User: The target is a DUF1877 domain-containing protein from Acinetobacter, and the site mixes greasy side chains with charged ones, many of them acidic. How can a 70-residue minibinder cover the first kind while accommodating the second?

Target sequence: MTRRQLMEASLFLIHPNDLETLILEAETAQSVLESSFIQQSLYLGDTWDAVNRALNPEGQAAQNALQYVIQAEHPLSERIDHPEAVHYNTVVRTDEIQQQLQKLSVDELKKRYQFEVVQTAPEELAQEIRLAELKLIYLQLQDFYRDAARQNLAVLSVFQTRIKPEKLI

Starting binder: SKAKKALKKLIETSKNPDIKEEAKEALKFNNLNDKELVIYIFRRIERKVDVKKLDDETKKLIRKIIEEVV

Structure prediction before any mutation:
Amino acid sequence: MTRRQLMEASLFLIHPNDLETLILEAETAQSVLESSFIQQSLYLGDTWDAVNRALNPEGQAAQNALQYVIQAEHPLSERIDHPEAVHYNTVVRTDEIQQQLQKLSVDELKKRYQFEVVQTAPEELAQEIRLAELKLIYLQLQDFYRDAARQNLAVLSVFQTRIKPEKLI
Amino acid sequence: SKAKKALKKLIETSKNPDIKEEAKEALKFNNLNDKELVIYIFRRIERKVDVKKLDDETKKLIRKIIEEVV
Repeated sequence: MTRRQLMEASLFLIHPNDLETLILEAETAQSVLESSFIQQSLYLGDTWDAVNRALNPEGQAAQNALQYVIQAEHPLSERIDHPEAVHYNTVVRTDEIQQQLQKLSVDELKKRYQFEVVQTAPEELAQEIRLAELKLIYLQLQDFYRDAARQNLAVLSVFQTRIKPEKLI
Repeated sequence: SKAKKALKKLIETSKNPDIKEEAKEALKFNNLNDKELVIYIFRRIERKVDVKKLDDETKKLIRKIIEEVV
């Protein structure tokens, strides 16, 4: 089992000036999460991996900004180490991501995911639940990046591990 | 809300005590919109129970809720 299978993801909007402050000062992922600089959040939970695979299918050349939708392009700081990675997308990259997300419909994304879900969730109702979840998350993701681009904001991505499974919510 | 009404119907009609328990707990949430609430509870049900062993009435109701709310 890889570290990514045990992780949950969240995305946050941040003003680029505040991002510069975090780059210089943040020492932990938790301090970023507690920062008053965070303006808007999107919780992806553990569904981030399925969404990321649908956005970036194997065998396609990685030639566009979609590779940075879930895990952002740049590490925030050398001081913040795995497994709780914090990365950011610049305002410019965020706008590029928004443009690419608008070209990829939820129906196309569902088609890509449907092949995987049939193999991993053999019961038809379980497949329907997971496809409904993907649709909801992707629509929220499209809105998140659209809002970011309209406001000229940067994006933070934060991954958190589940070290104590009995406290999972 | 539309989601909470649907969950109450699920509690009334399902014969599965785990589903009843999860739906009752979900009714306590106030910070999720209808779509988020329905997806949240059905993913928890999927993790807790073997969905293929649910009775047909419960499966049909869950599908109907997904179609109507999500």

Expert: Burying nonpolar surface generally helps, while polar groups that lose their water need new partners. The starting binder meets a largely helical surface with its third and fourth helices and the loop between them. All structures and changes in binding described here are predictions, not measurements. Each trial makes one substitution in the template, the best design so far.

User: What does E36R do in the binder's third helix?

Expert: Predicted binding stays about the same. Glutamate hydrogen-bonds to target Q140. Arginine does too, while also reaching the backbone of target Y43 and lying against L136 and I137. The extra contacts bring no clear benefit, and the template keeps E36.

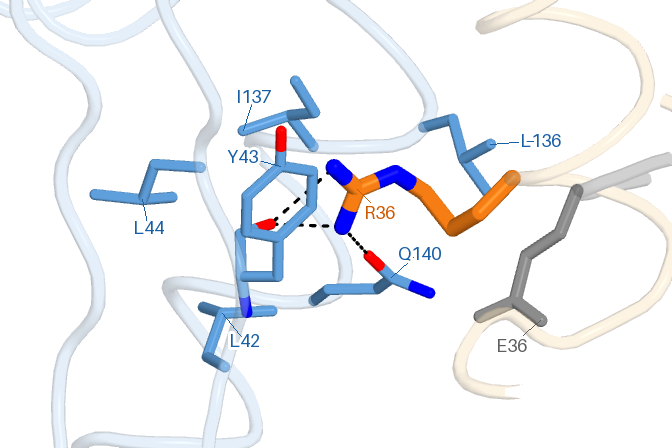
E36R near target Y43, L136, I137 and Q140, with the old side chain gray, the new one orange and target residues blue. Throughout, dashed lines are the polar contacts of just the one model drawn; the text counts only contacts that most of the models share.

User: And K52E, in the connecting loop?

Expert: The modelled interaction gets stronger, and K52E enters the template. Lysine only rests against target E123. Glutamate hydrogen-bonds to the backbone of target E124, L125 and A126, where a helix begins. Exposed amides at a helix's start suit a carboxylate, which may offset both the nearby negative charge of E123 and the loss of its salt bridge to binder K59.

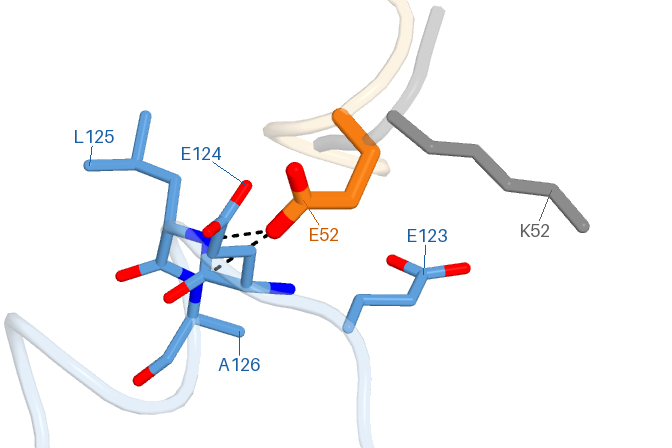
K52E beside target E123, E124, L125 and A126.

User: What about V51Q, next door?

Expert: The design is predicted to bind far worse, so V51 stays. Valine sits against target L125 and A126. Glutamine gains a hydrogen bond to the A126 backbone but leaves L125, and binder E52 loses its bonds to the E124 and L125 backbone. A compact nonpolar residue probably seats this loop better.

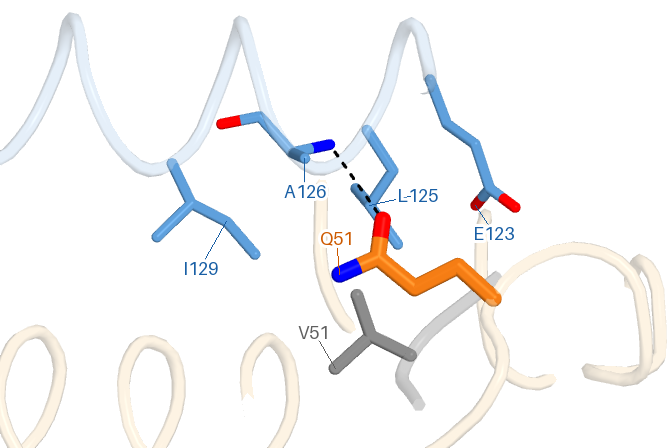
V51Q among target E123, L125, A126 and I129.

User: How does K59R fare in the fourth helix?

Expert: It makes little difference to predicted affinity. Both side chains lean on target L125, and both offer a hydrocarbon stem with a positive tip, so the interface presumably sees much the same thing. The template retains lysine.

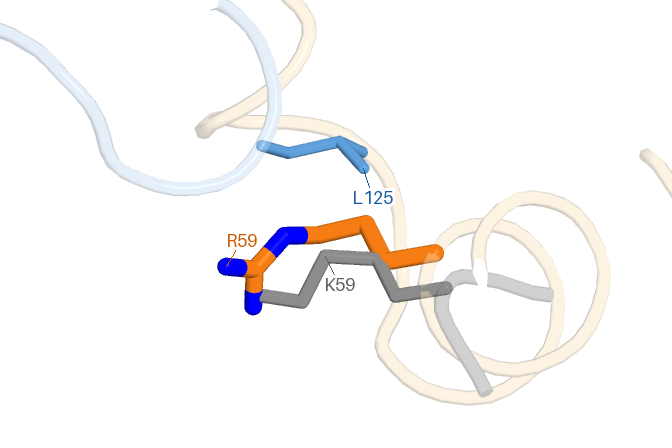
K59R next to target L125.

User: Back in the third helix, what comes of R43L?

Expert: This is expected to reduce affinity and is not kept. Arginine forms salt bridges with target D46 and E133, despite having target R130 nearby. Leucine only grazes the area, the binder shifts, and its E36 loses the hydrogen bond to target Q140. A short, uncharged side chain seems poorly matched to this polar spot.

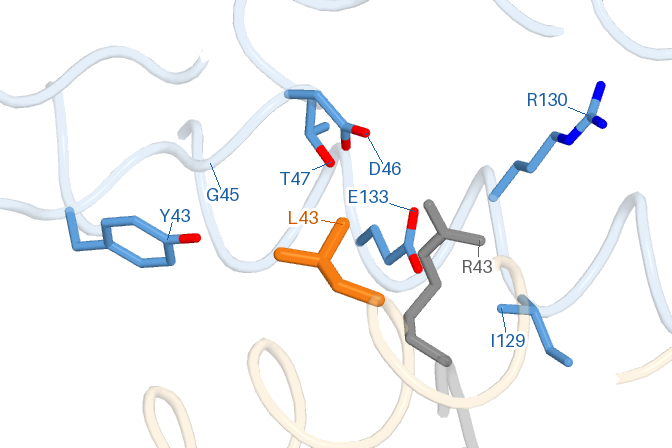
R43L near target D46, T47, R130 and E133.

User: What happens with K35W, in the same helix?

Expert: The binder is predicted to bind better, and W35 joins the template. Lysine by now only brushes target L136, whereas tryptophan spreads across L136, L139 and Q140. The binder also repositions, bringing its V38, I39 and F42 against target L136, I137 and A132 respectively, though its E36 lets go of Q140. Covering the leucines with a broad ring plausibly drives the gain.

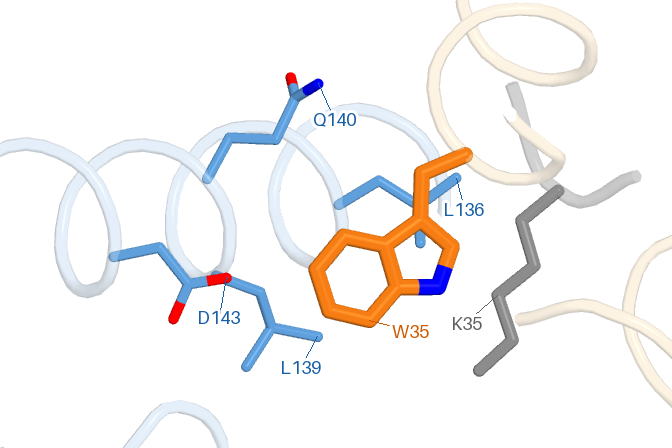
K35W with target L136, L139, Q140 and D143.

User: And K59P?

Expert: The modelled interaction gets weaker, so K59 remains. In the current template, lysine again forms a salt bridge with target E123. Proline still touches target L125 but cannot make that bridge, and binder V51 slips off L125. Proline also lacks a backbone amide hydrogen and may disturb the helix.

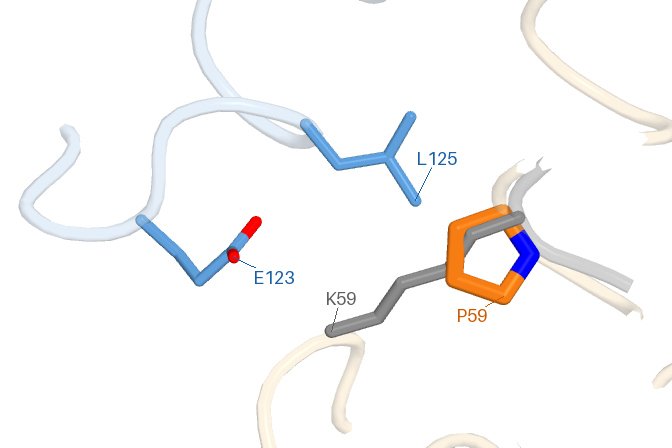
K59P beside target E123 and L125.

User: What does I39T change in the third helix?

Expert: Expected affinity is roughly unchanged, and the template keeps I39. Isoleucine contacts target L136 and I137. Threonine holds on to I137, gives up L136 and hydrogen-bonds to Q140. The new polar contact may compensate for the lost nonpolar one.

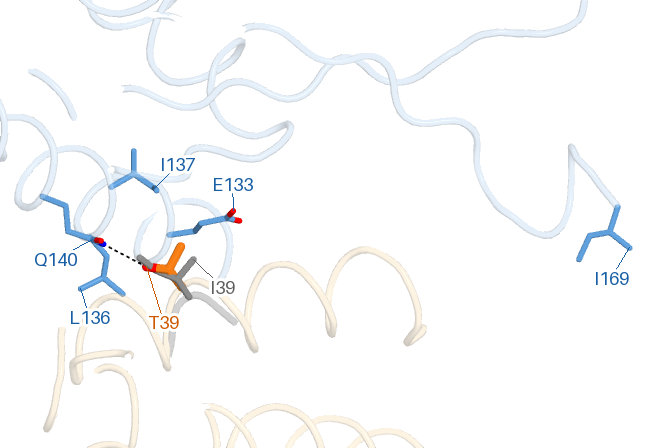
I39T among target L136, I137 and Q140.

User: How about R43Y?

Expert: Predicted binding becomes much weaker, and the substitution is dropped. In this pose, arginine hydrogen-bonds to target T47 and the L44 backbone and pairs with E133. Tyrosine trades all that for a hydrogen bond to target E8, while binder W35 comes away from target L136 and L139. The cost appears to reach well beyond the substituted position.

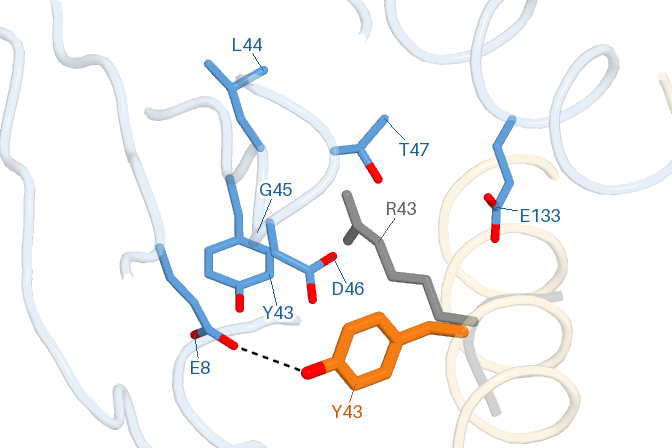
R43Y near target E8, L44, T47 and E133.

User: What about E46Q, one helical turn along?

Expert: It is expected to enhance affinity, and the template takes it up. Binder E46 lies on target I129 with its charge close to target E133. Glutamine keeps the I129 contact and hydrogen-bonds to E133. The shape hardly changes, so the likely benefit is that a repulsion becomes an attraction.

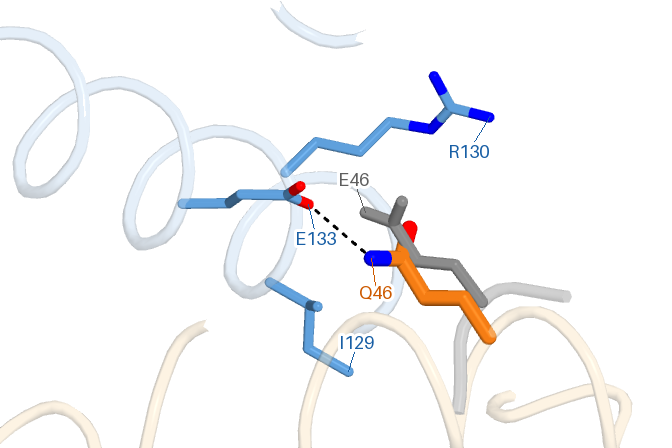
E46Q with target I129, R130 and E133.

User: What does E52R do to the loop?

Expert: The modelled interaction is about as strong as before, and E52 stays. Arginine touches only target E123, giving up the bonds to the L125 and A126 backbone, and binder V51 loses target A126 and I129. The contacts don't explain why this costs nothing evident. A positive charge among acids might compensate, but lysine was positive too, so the backbone bonds are at best a partial explanation for K52E.

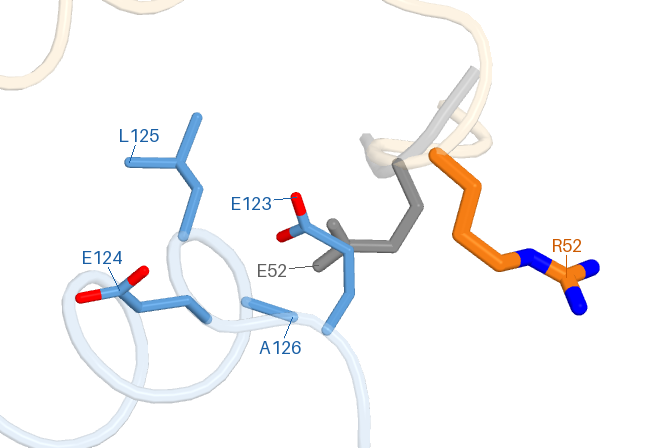
E52R beside target E123, E124, L125 and A126.

User: And I66Y, in the fourth helix?

Expert: The prediction is for far worse binding, so I66 is retained. Isoleucine fits against target E128 and A132. With tyrosine, no reliable bound arrangement emerges, so its contacts cannot be read. The ring may be too bulky here, but that is conjecture.

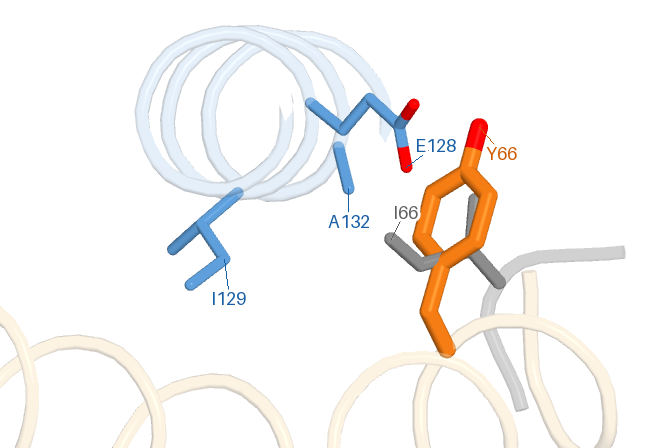
I66Y near target E128, I129 and A132.

User: How does R43M turn out?

Expert: The design is predicted to bind worse and is set aside. Arginine now bonds to the backbone of target L168 as well as to L44, T47 and E133. Methionine merely rests on target G45. It is long and flexible but cannot supply those polar bonds, and a new salt bridge between binder R47 and target E8 apparently doesn't make up for them.

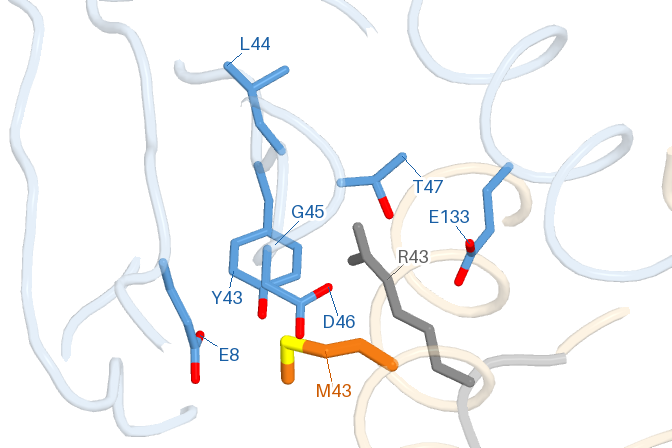
R43M among target L44, G45, T47 and E133.

User: What about L32M, in the loop before the third helix?

Expert: A reduction in affinity is expected, and the template keeps L32. Leucine nestles against target I169, while methionine finds no lasting partner, and binder E36 loses I169 too. The branched, less flexible leucine may hold this edge of the interface more steadily.

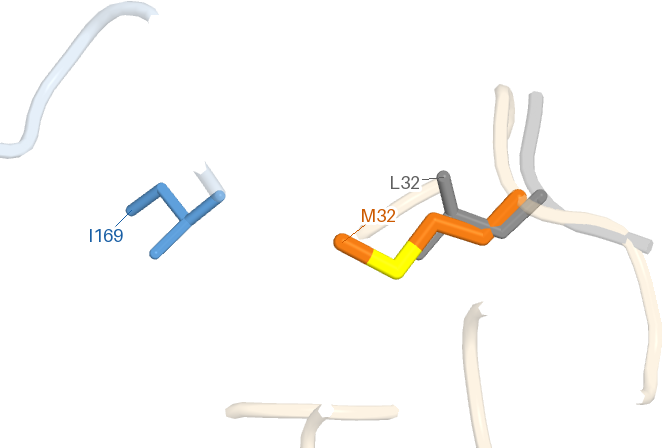
L32M next to target I169.

User: And R43P?

Expert: The modelled interaction weakens, so arginine stays. Proline touches target D46 and E133 but makes none of arginine's polar bonds, and it may strain the helix. The binder shifts, and despite new contacts with target P165 and L168, its L32 and E36 leave I169 and its W35 leaves L139. Like leucine, tyrosine and methionine, proline lacks the charged, hydrogen-donating tip this position seems to need.

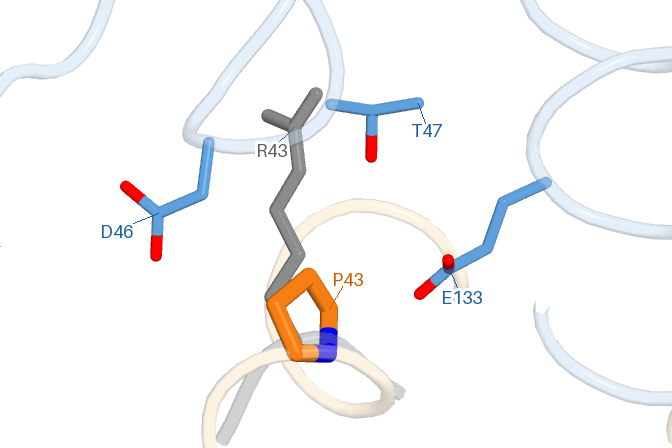
R43P near target D46, T47 and E133, with the old binder laid onto the new pose.

User: What does R63H do in the fourth helix?

Expert: It is predicted to bind worse and is not adopted. Arginine lies along target L125 and forms a salt bridge with E128. Histidine keeps only L125, probably because it is shorter and mostly uncharged. Binder E36 also loses touch with target I169.

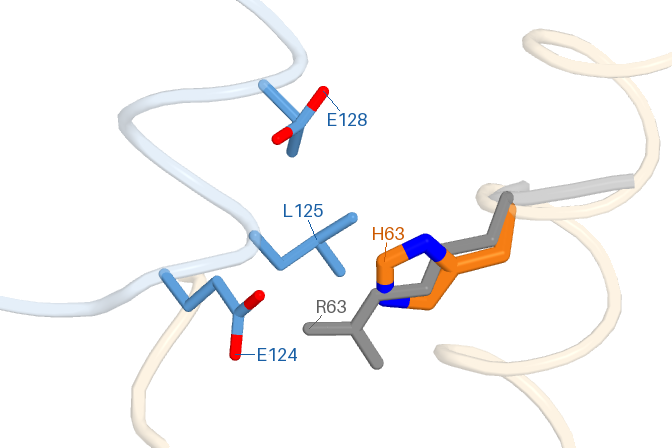
R63H beside target E124, L125 and E128.

User: Which design comes out best overall?

Expert: The one carrying K35W+E46Q+K52E. It is predicted to bind far better than the starting binder, and its interface is modelled with confidence.

Final binder: SKAKKALKKLIETSKNPDIKEEAKEALKFNNLNDWELVIYIFRRIQRKVDVEKLDDETKKLIRKIIEEVV

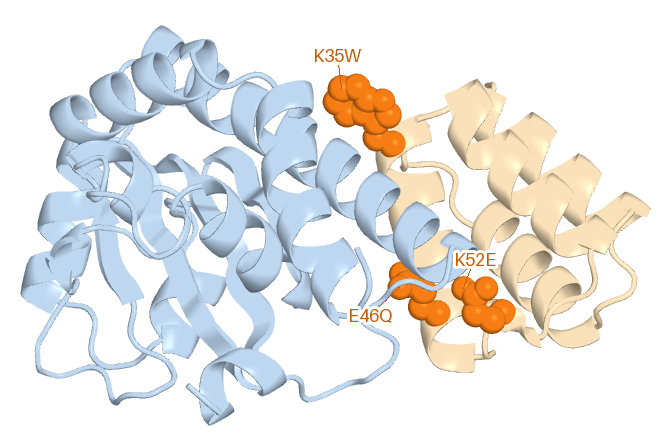
The whole final complex, with the target pale blue, the binder pale orange and the side chains that differ from the start as orange spheres.

User: So what does this target want from a binder?

Expert: The predictions favor nonpolar cover along its helical face: a broad ring at binder position 35 over target L136 and L139, a compact valine at 51 against L125, A126 and I129, and isoleucine at 66 by A132. Leucine at 32 covers target I169. Binder V38, F42 and I62 add to the nonpolar contact, though none is tested.

They also favor well-matched polar partners. Binder R43 ties target E133 to T47 and the L44 and L168 backbone, a neutral amide at 46 suits E133, and a long positive side chain at 63 reaches E128. Glutamate at 52 caps the start of the target helix, although arginine fares about as well. There is also latitude for arginine at binder positions 36 and 59 and threonine at 39.

The predictions argue against uncharged replacements for binder R43, an acid at 46, glutamine at 51, tyrosine at 66, methionine at 32, histidine at 63 and proline at either helical position tried.